User: The target is a helix-turn-helix transcriptional regulator from Bacillales.

Target sequence: AALYNEGREKERDPLRIHVRLKEVLKERNISQKELAEMTNIRPAAISELANNLRTTINREHVERIAEVLGI

Starting nanobody, numbered sequentially along the chain: EVQLVESGGGQVETGGSLRLSCQASGSVDSIRVMAWFRQRPGKEREFVATIFMREDLITYGSSVKGRFTISRDNAKSTVYLQMNSLKPEDTAVYYCYARLLYGESWGQGTQVTVSS

Computed backbone of the complex, before any changes:
């Protein structure tokens, strides 16, 4: 438990999800529009995340995306 | 592994209602998200509704919001889709979907036909 801060775990790393989002959407055959609807996230926010064009990351949004995509 | 079995499809007149059921079996505790999708004749798959099993968050596709309701009965490991105010445009094969901790599962599909 005390070793969780060692940086070995990248399970919910926001930067990693940005890099992989377009790839995972393609692999799952899920459009950005579908992802936005399934997660109740604005389509613009999904697009910004997929194109790595954002300044801040909502943790709840990342968690919902991860659950829908299984990442 | 999770198996999904849909039921409740059939034919109904415009303005009518149907209730679809999707019963899950197997490793059901691994299910994180359940959803309904549909494929209308000649169209690509369309998102209908989602329920996040841990958060109990529910979302709907824009074409069905206000008319369809997703719900669940955990004791029966079943998710429902109550479809009201049906239109001919709702005619489709409806598929139950589950996202698991690892992997996914799809039902076999159930036909819904809405006549004018």
């Amino acid at each position: 438990a005390a070793l969780y801060n060692e940086g070995r775990e990248k399970e919910r790393d926001p930067l990693r999800i940005h890099v992989r989002l377009k790839e995972v959407l393609k692999e799952r055959n899920i459009s950005q529009k579908e992802l936005a609807e399934m997660t109740n996230i604005r389509p613009a926010a999904i697009s910004e995340l997929a194109n790595n064009l954002r300044t801040t990351i909502n943790r709840e949004h990342v968690e919902r995306i991860a659950e829908v995509l299984g990442i | 592994e999770v198996q999904l079995v849909e039921s409740g499809g059939g034919q109904v007149e415009t303005g009518g209602s149907l209730r679809l059921s999707c019963q899950a079996s197997g490793s059901v505790d691994s299910i994180r998200v359940m959803a309904w999708f549909r494929q209308r004749p000649g169209k690509e798959r369309e998102f209908v509704a989602t329920i996040f099993m841990r958060e109990d968050l529910i979302t709907y596709g824009s074409s069905v919001k206000g008319r369809f309701t997703i719900s669940r009965d955990n004791a029966k490991s079943t998710v429902y889709l109550q479809m009201n105010s049906l239109k001919p445009e709702d005619t489709a094969v409806y598929y139950c979907y589950a996202r698991l901790l690892y992997g996914e599962s799809w039902g076999q599909g159930t036909q819904v036909t809405v006549s004018s």

Model: Every structure and binding outcome here is predicted rather than measured.

User: Is the binder change p.Phe52Val + p.Thr59Asn beneficial, detrimental or neutral?

Model: Strongly detrimental, by prediction. In the starting design, our reference, the binder's CDR2 sets Phe52 against target Met38, Thr39, Arg64, Glu67 and Val68. Binder Thr59 hydrogen-bonds to the target backbone at Glu37 and Met38. The mutant has no reliable pose, and neither mutation can be blamed alone.

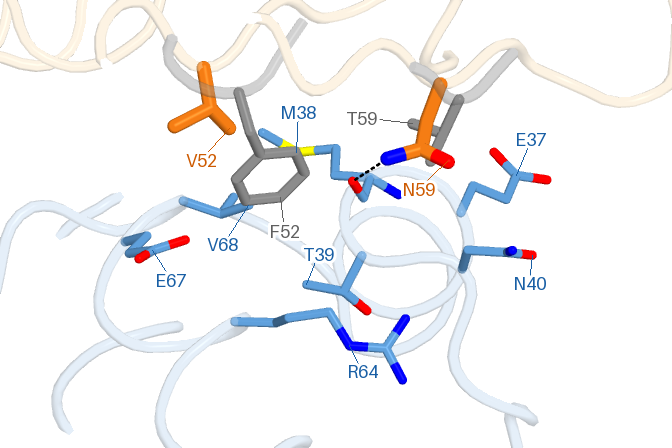
The p.Phe52Val + p.Thr59Asn sites, with old side chains gray, new ones orange and target residues, including Met38 and Arg64, blue. Dashes in these pictures mark polar contacts in a single prediction; the text goes by what most predictions agree on, which may be fewer bonds.

User: Does p.Phe52Ile weaken or strengthen the grip?

Model: It weakens the predicted grip. Isoleucine keeps target Arg64 and Val68 but loses Met38, Thr39 and Glu67. A branched aliphatic side chain seems unable to cover this patch as the broad ring does.

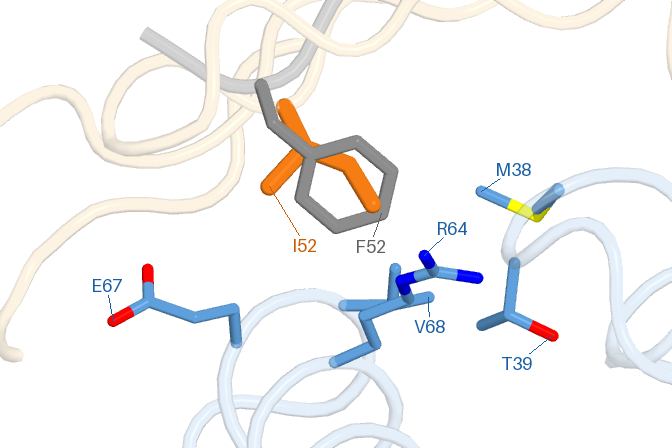
The p.Phe52Ile site with target Met38, Arg64 and Val68.

User: Would p.Arg99Lys hurt binding?

Model: Yes, it's predicted to hurt badly. Binder Arg99, in CDR3, hydrogen-bonds to the backbone of target Val68 and rests against Leu69 and Gly70, despite the target's positive Arg28 nearby. Lysine keeps the charge yet gives no dependable complex, suggesting that arginine's shape or hydrogen bonding matters.

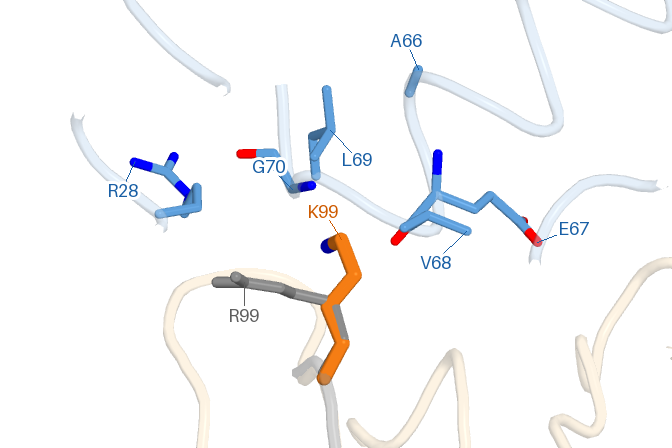
The p.Arg99Lys variant laid onto the reference pose, with target Arg28 and Val68.

User: Which label fits p.Val33Lys + p.Arg99Ile: beneficial, detrimental or neutral?

Model: Detrimental, with a large predicted loss. Binder Val33, in CDR1, touches target Glu67. Lysine could in principle pair with that acid, but Arg99 leaves the binder at the same time, and no convincing pose emerges to separate the effects.

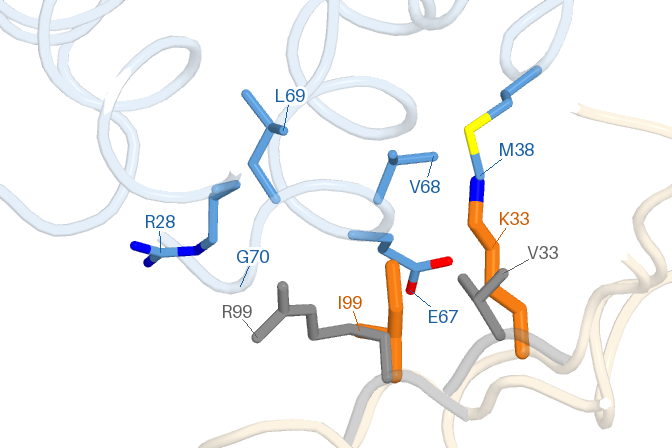
The p.Val33Lys + p.Arg99Ile variant laid onto the reference pose, with target Glu67 and Val68.

User: Is the grip stronger or weaker with p.Ala35Tyr?

Model: Weaker, as modelled. Binder Ala35, in CDR1, only grazes target Met38. Tyrosine contacts that methionine and hydrogen-bonds to target Glu34, but the binder sits differently. The original arrangement may lack room for the ring.

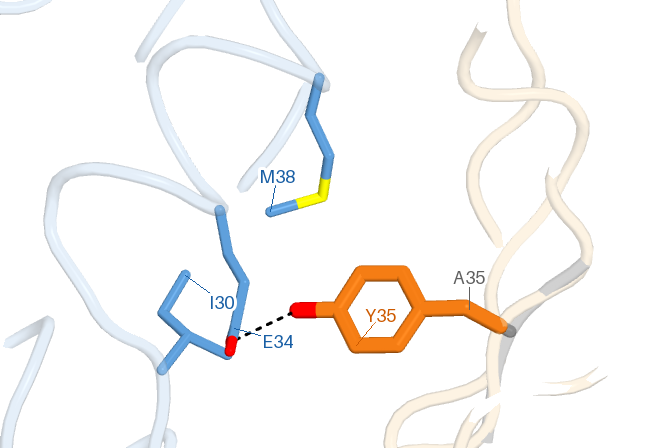
The p.Ala35Tyr site, old binder laid onto the new pose, with target Glu34 and Met38.

User: Would p.Arg99Met hurt how the binder sticks?

Model: Yes, it's expected to. Methionine lies along target Val68, Leu69 and Gly70 but cannot donate arginine's hydrogen bond, a plausible cost. Elsewhere, binder Arg45 loses its salt bridge to target Glu34, although binder Glu55 gains one to target Arg64.

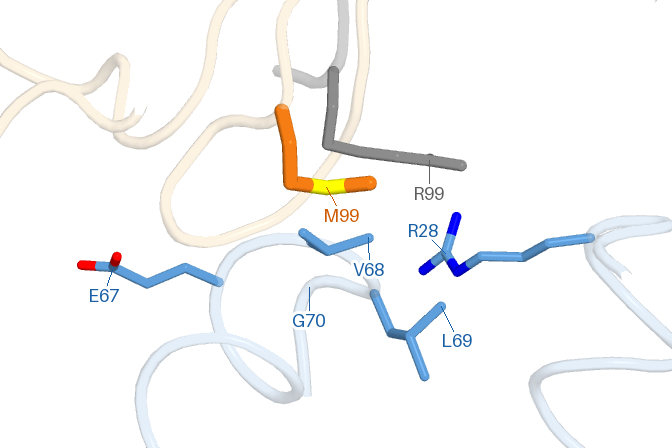
The p.Arg99Met site with target Val68, Leu69 and Gly70.

User: How would you label p.Leu101Arg?

Model: Beneficial in the prediction, so this design becomes the reference. Neither side chain at this CDR3 position touches the target consistently, so the contacts don't explain the gain.

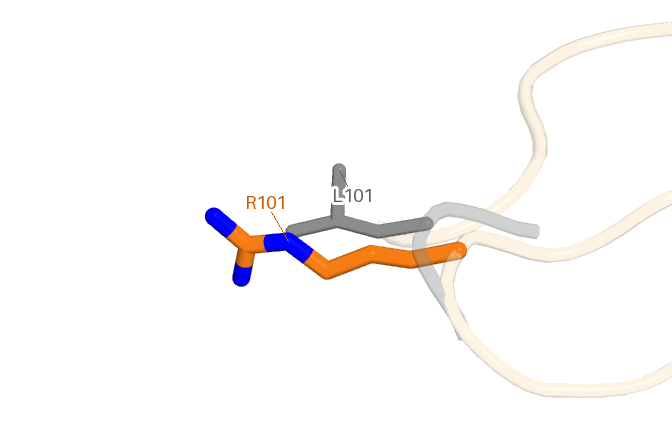
The p.Leu101Arg site, with no target residue close enough to draw.

User: Does p.Glu55Tyr loosen or tighten the hold?

Model: It tightens the predicted hold and joins Arg101 in the reference. Binder Glu55, in CDR2, sits near the similarly negative target Glu67, whereas tyrosine rests against that residue. Exchanging repulsion for contact probably helps, even though binder Phe52 loses touch with target Met38.

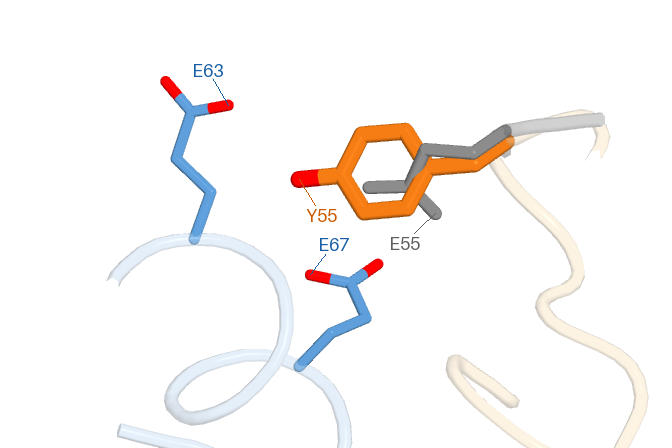
The p.Glu55Tyr site with target Glu63 and Glu67.

User: Would p.Glu104Gly hurt?

Model: Yes, binding is predicted to suffer. Binder Glu104, in CDR3, just brushes target Arg28, and glycine makes no lasting contact. Binder Arg99 also loses its hydrogen bond to target Val68. Glycine may loosen the loop or remove a useful countercharge between the arginines.

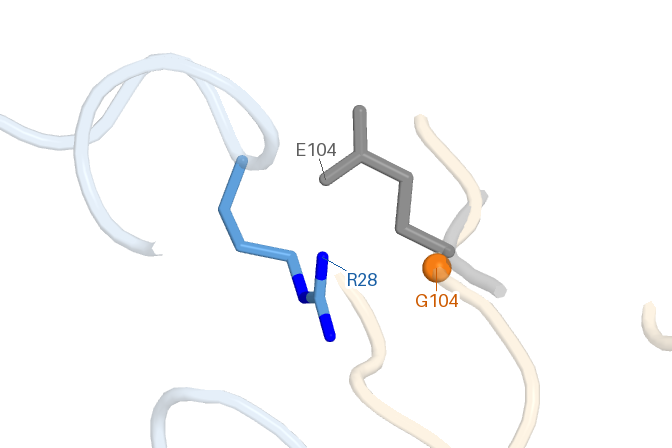
The p.Glu104Gly site with target Arg28.

User: Is p.Thr50Gln + p.Arg99Leu beneficial, detrimental or neutral?

Model: Predicted to be severely detrimental. Binder Thr50, in CDR2, scarcely reaches target Met38, while binder Arg99 lies against target Arg28 and Val68 through Gly70. No trustworthy pose remains. That fits the other Arg99 replacements, though the glutamine may contribute.

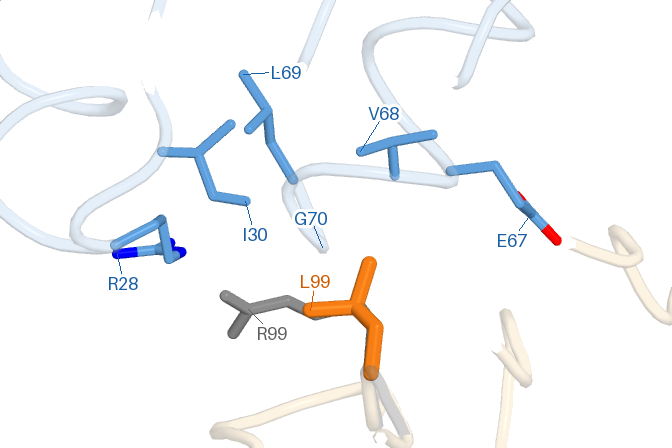
The p.Arg99Leu site, variant laid onto the reference pose, with target Arg28 and Val68.

User: Does p.Phe52Asn + p.Thr59Ile weaken or strengthen binding?

Model: It greatly weakens predicted binding. The binder gives up both its ring against target Arg64, Glu67 and Val68 and its hydroxyl beside the target backbone. Without a credible pose, this design alone cannot show which loss matters more.

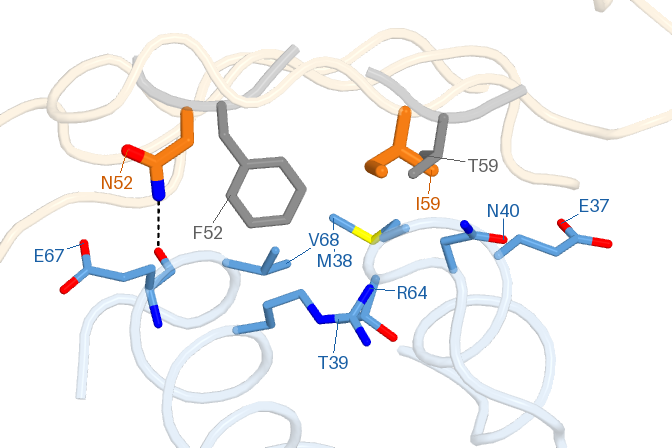
The p.Phe52Asn + p.Thr59Ile sites with target Met38, Asn40 and Val68.

User: Would p.Phe52Glu harm the interaction?

Model: Yes, the computed loss is large, and the binder finds no reliable placement. Glutamate might pair with target Arg64, but it would also put a charge beside the target's hydrophobic Val68 and acidic Glu67, probably a poor exchange for the ring.

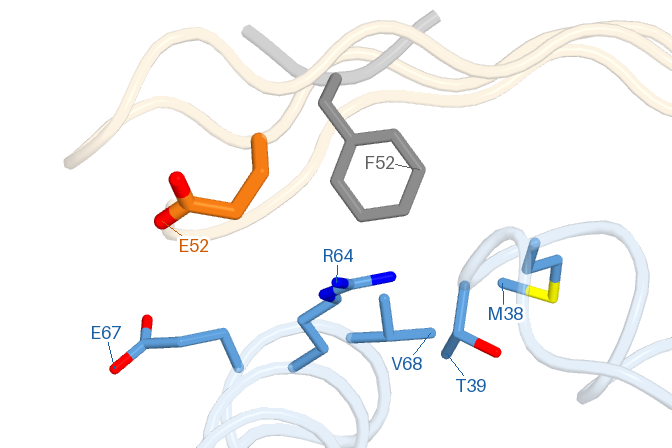
The p.Phe52Glu site with target Arg64, Glu67 and Val68.

User: What label does p.Thr59Ile get on its own?

Model: Neutral by prediction, so the reference keeps threonine. Isoleucine drops the hydrogen bonds to target Glu37 and Met38 and leans on Thr39 and Asn40. Binder Thr50 gains a hydrogen bond to the target's Met38 backbone, and binder Tyr97 meets the same residue, perhaps compensating. This points to p.Phe52Asn as the main problem in the earlier pair.

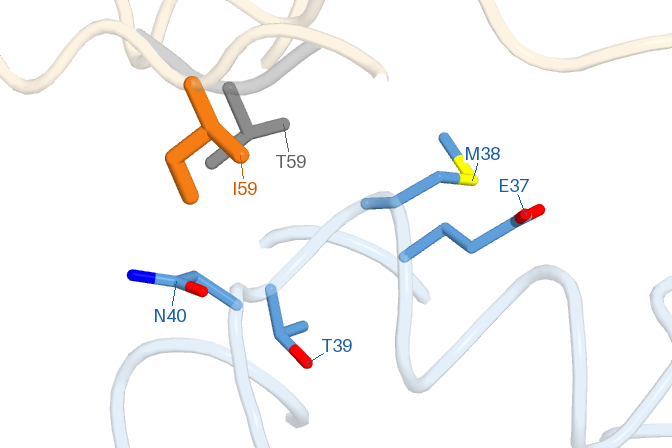
The p.Thr59Ile site with target Glu37 through Asn40.

User: Does p.Phe52Met strengthen or weaken the grip?

Model: It weakens the modelled grip. Methionine touches target Thr39, Arg64 and Val68 but misses Glu67, which also loses its salt bridge with binder Arg54. As with isoleucine, hydrophobicity alone seems a poor substitute for a flat, rigid ring.

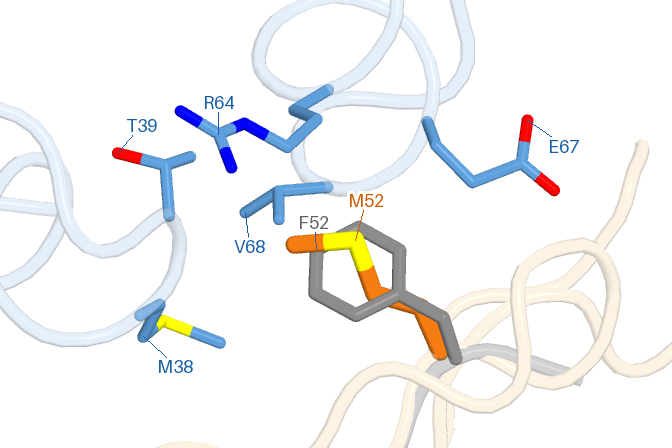
The p.Phe52Met site with target Thr39, Arg64 and Val68.

User: Would p.Ala35Leu hurt binding?

Model: Yes, it's predicted to hurt a great deal. Leucine makes fuller contact with target Met38, but binder Arg32, Phe37 and Arg45 lose interactions with target Glu67, Glu34 and Asn29, respectively. Together with the tyrosine result, this suggests that bulk here disturbs the surrounding fit.

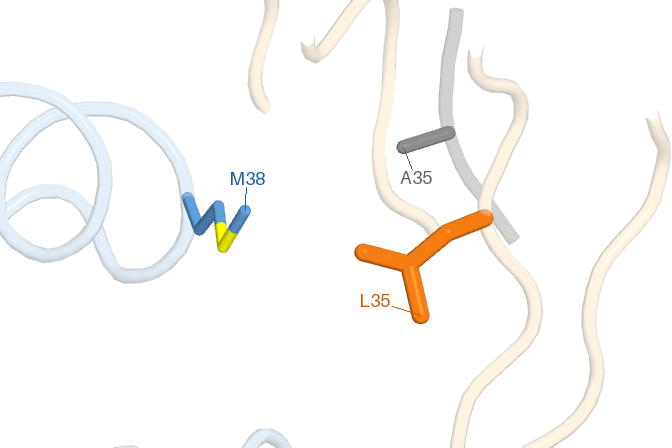
The p.Ala35Leu site with target Met38.

User: Choose a label for p.Tyr55Ile + p.Leu57Phe: beneficial, detrimental or neutral.

Model: Beneficial, as predicted, and both mutations enter the reference. In the binder's CDR2, position 55 shifts from target Glu67 to Glu63 and Arg64. Binder Phe57 keeps leucine's contact with target Arg64 and adds Asn40. Better enclosure of that arginine may explain the gain, but neither mutation can take sole credit.

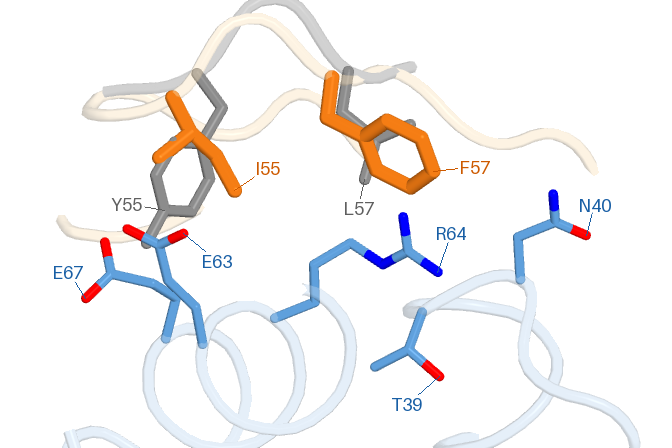
The p.Tyr55Ile + p.Leu57Phe sites with target Asn40, Glu63 and Arg64.

User: Does p.Arg32Ser weaken or strengthen the hold?

Model: Neither: the predicted hold is essentially unchanged, and the reference stays. Binder Arg32, in CDR1, forms a salt bridge with target Glu67. Serine still touches that residue and hydrogen-bonds to its backbone, so the bridge looks replaceable. Binder Arg99 also loses its hydrogen bond to target Val68, so that bond alone is unlikely to explain the preference for arginine at 99.

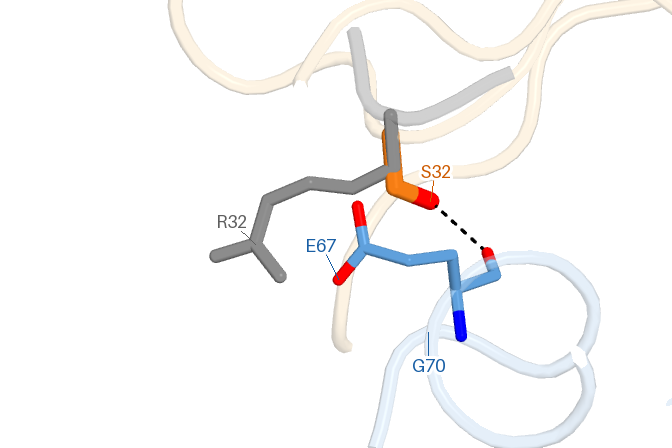
The p.Arg32Ser site with target Glu67 and Gly70.

User: Which design is best overall?

Model: The one carrying p.Glu55Ile + p.Leu57Phe + p.Leu101Arg relative to the start. It is predicted to bind far better, with a confidently modelled interface.

Its sequence: EVQLVESGGGQVETGGSLRLSCQASGSVDSIRVMAWFRQRPGKEREFVATIFMRIDFITYGSSVKGRFTISRDNAKSTVYLQMNSLKPEDTAVYYCYARLRYGESWGQGTQVTVSS

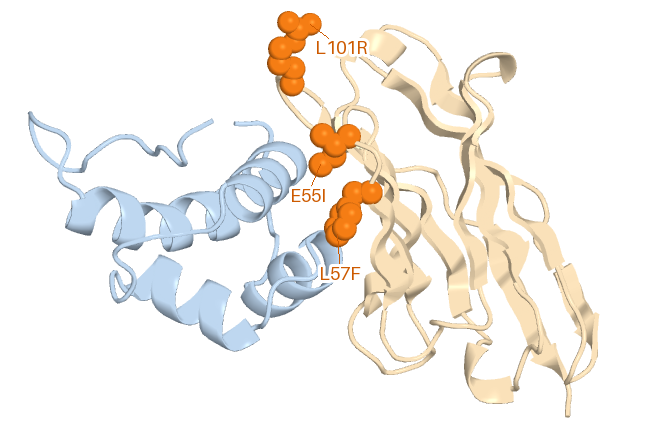
The final complex, target pale blue and binder pale orange, with side chains that differ from the start as orange spheres.

User: What does this target want from a binder?

Model: The predictions favor an aromatic Phe52 against target Arg64, Glu67 and Val68, and Arg99 along target Val68 through Gly70. Every design replacing either fares worse. They also favor an uncharged side chain at binder position 55, best as Ile55 paired with Phe57 around target Arg64. In CDR3, Arg101 and Glu104 are preferred despite little direct contact.

The binder's framework Phe37 and Phe47 cover target Met38, and its Arg45 pairs with target Glu34, though no mutation tests these three. Binder positions 32 and 59 are more forgiving, accepting serine and isoleucine, respectively.

On the binder, the predictions argue against bulk at 35, acids at 52 or 55, glycine at 104, and even conservative substitutes for Phe52 or Arg99.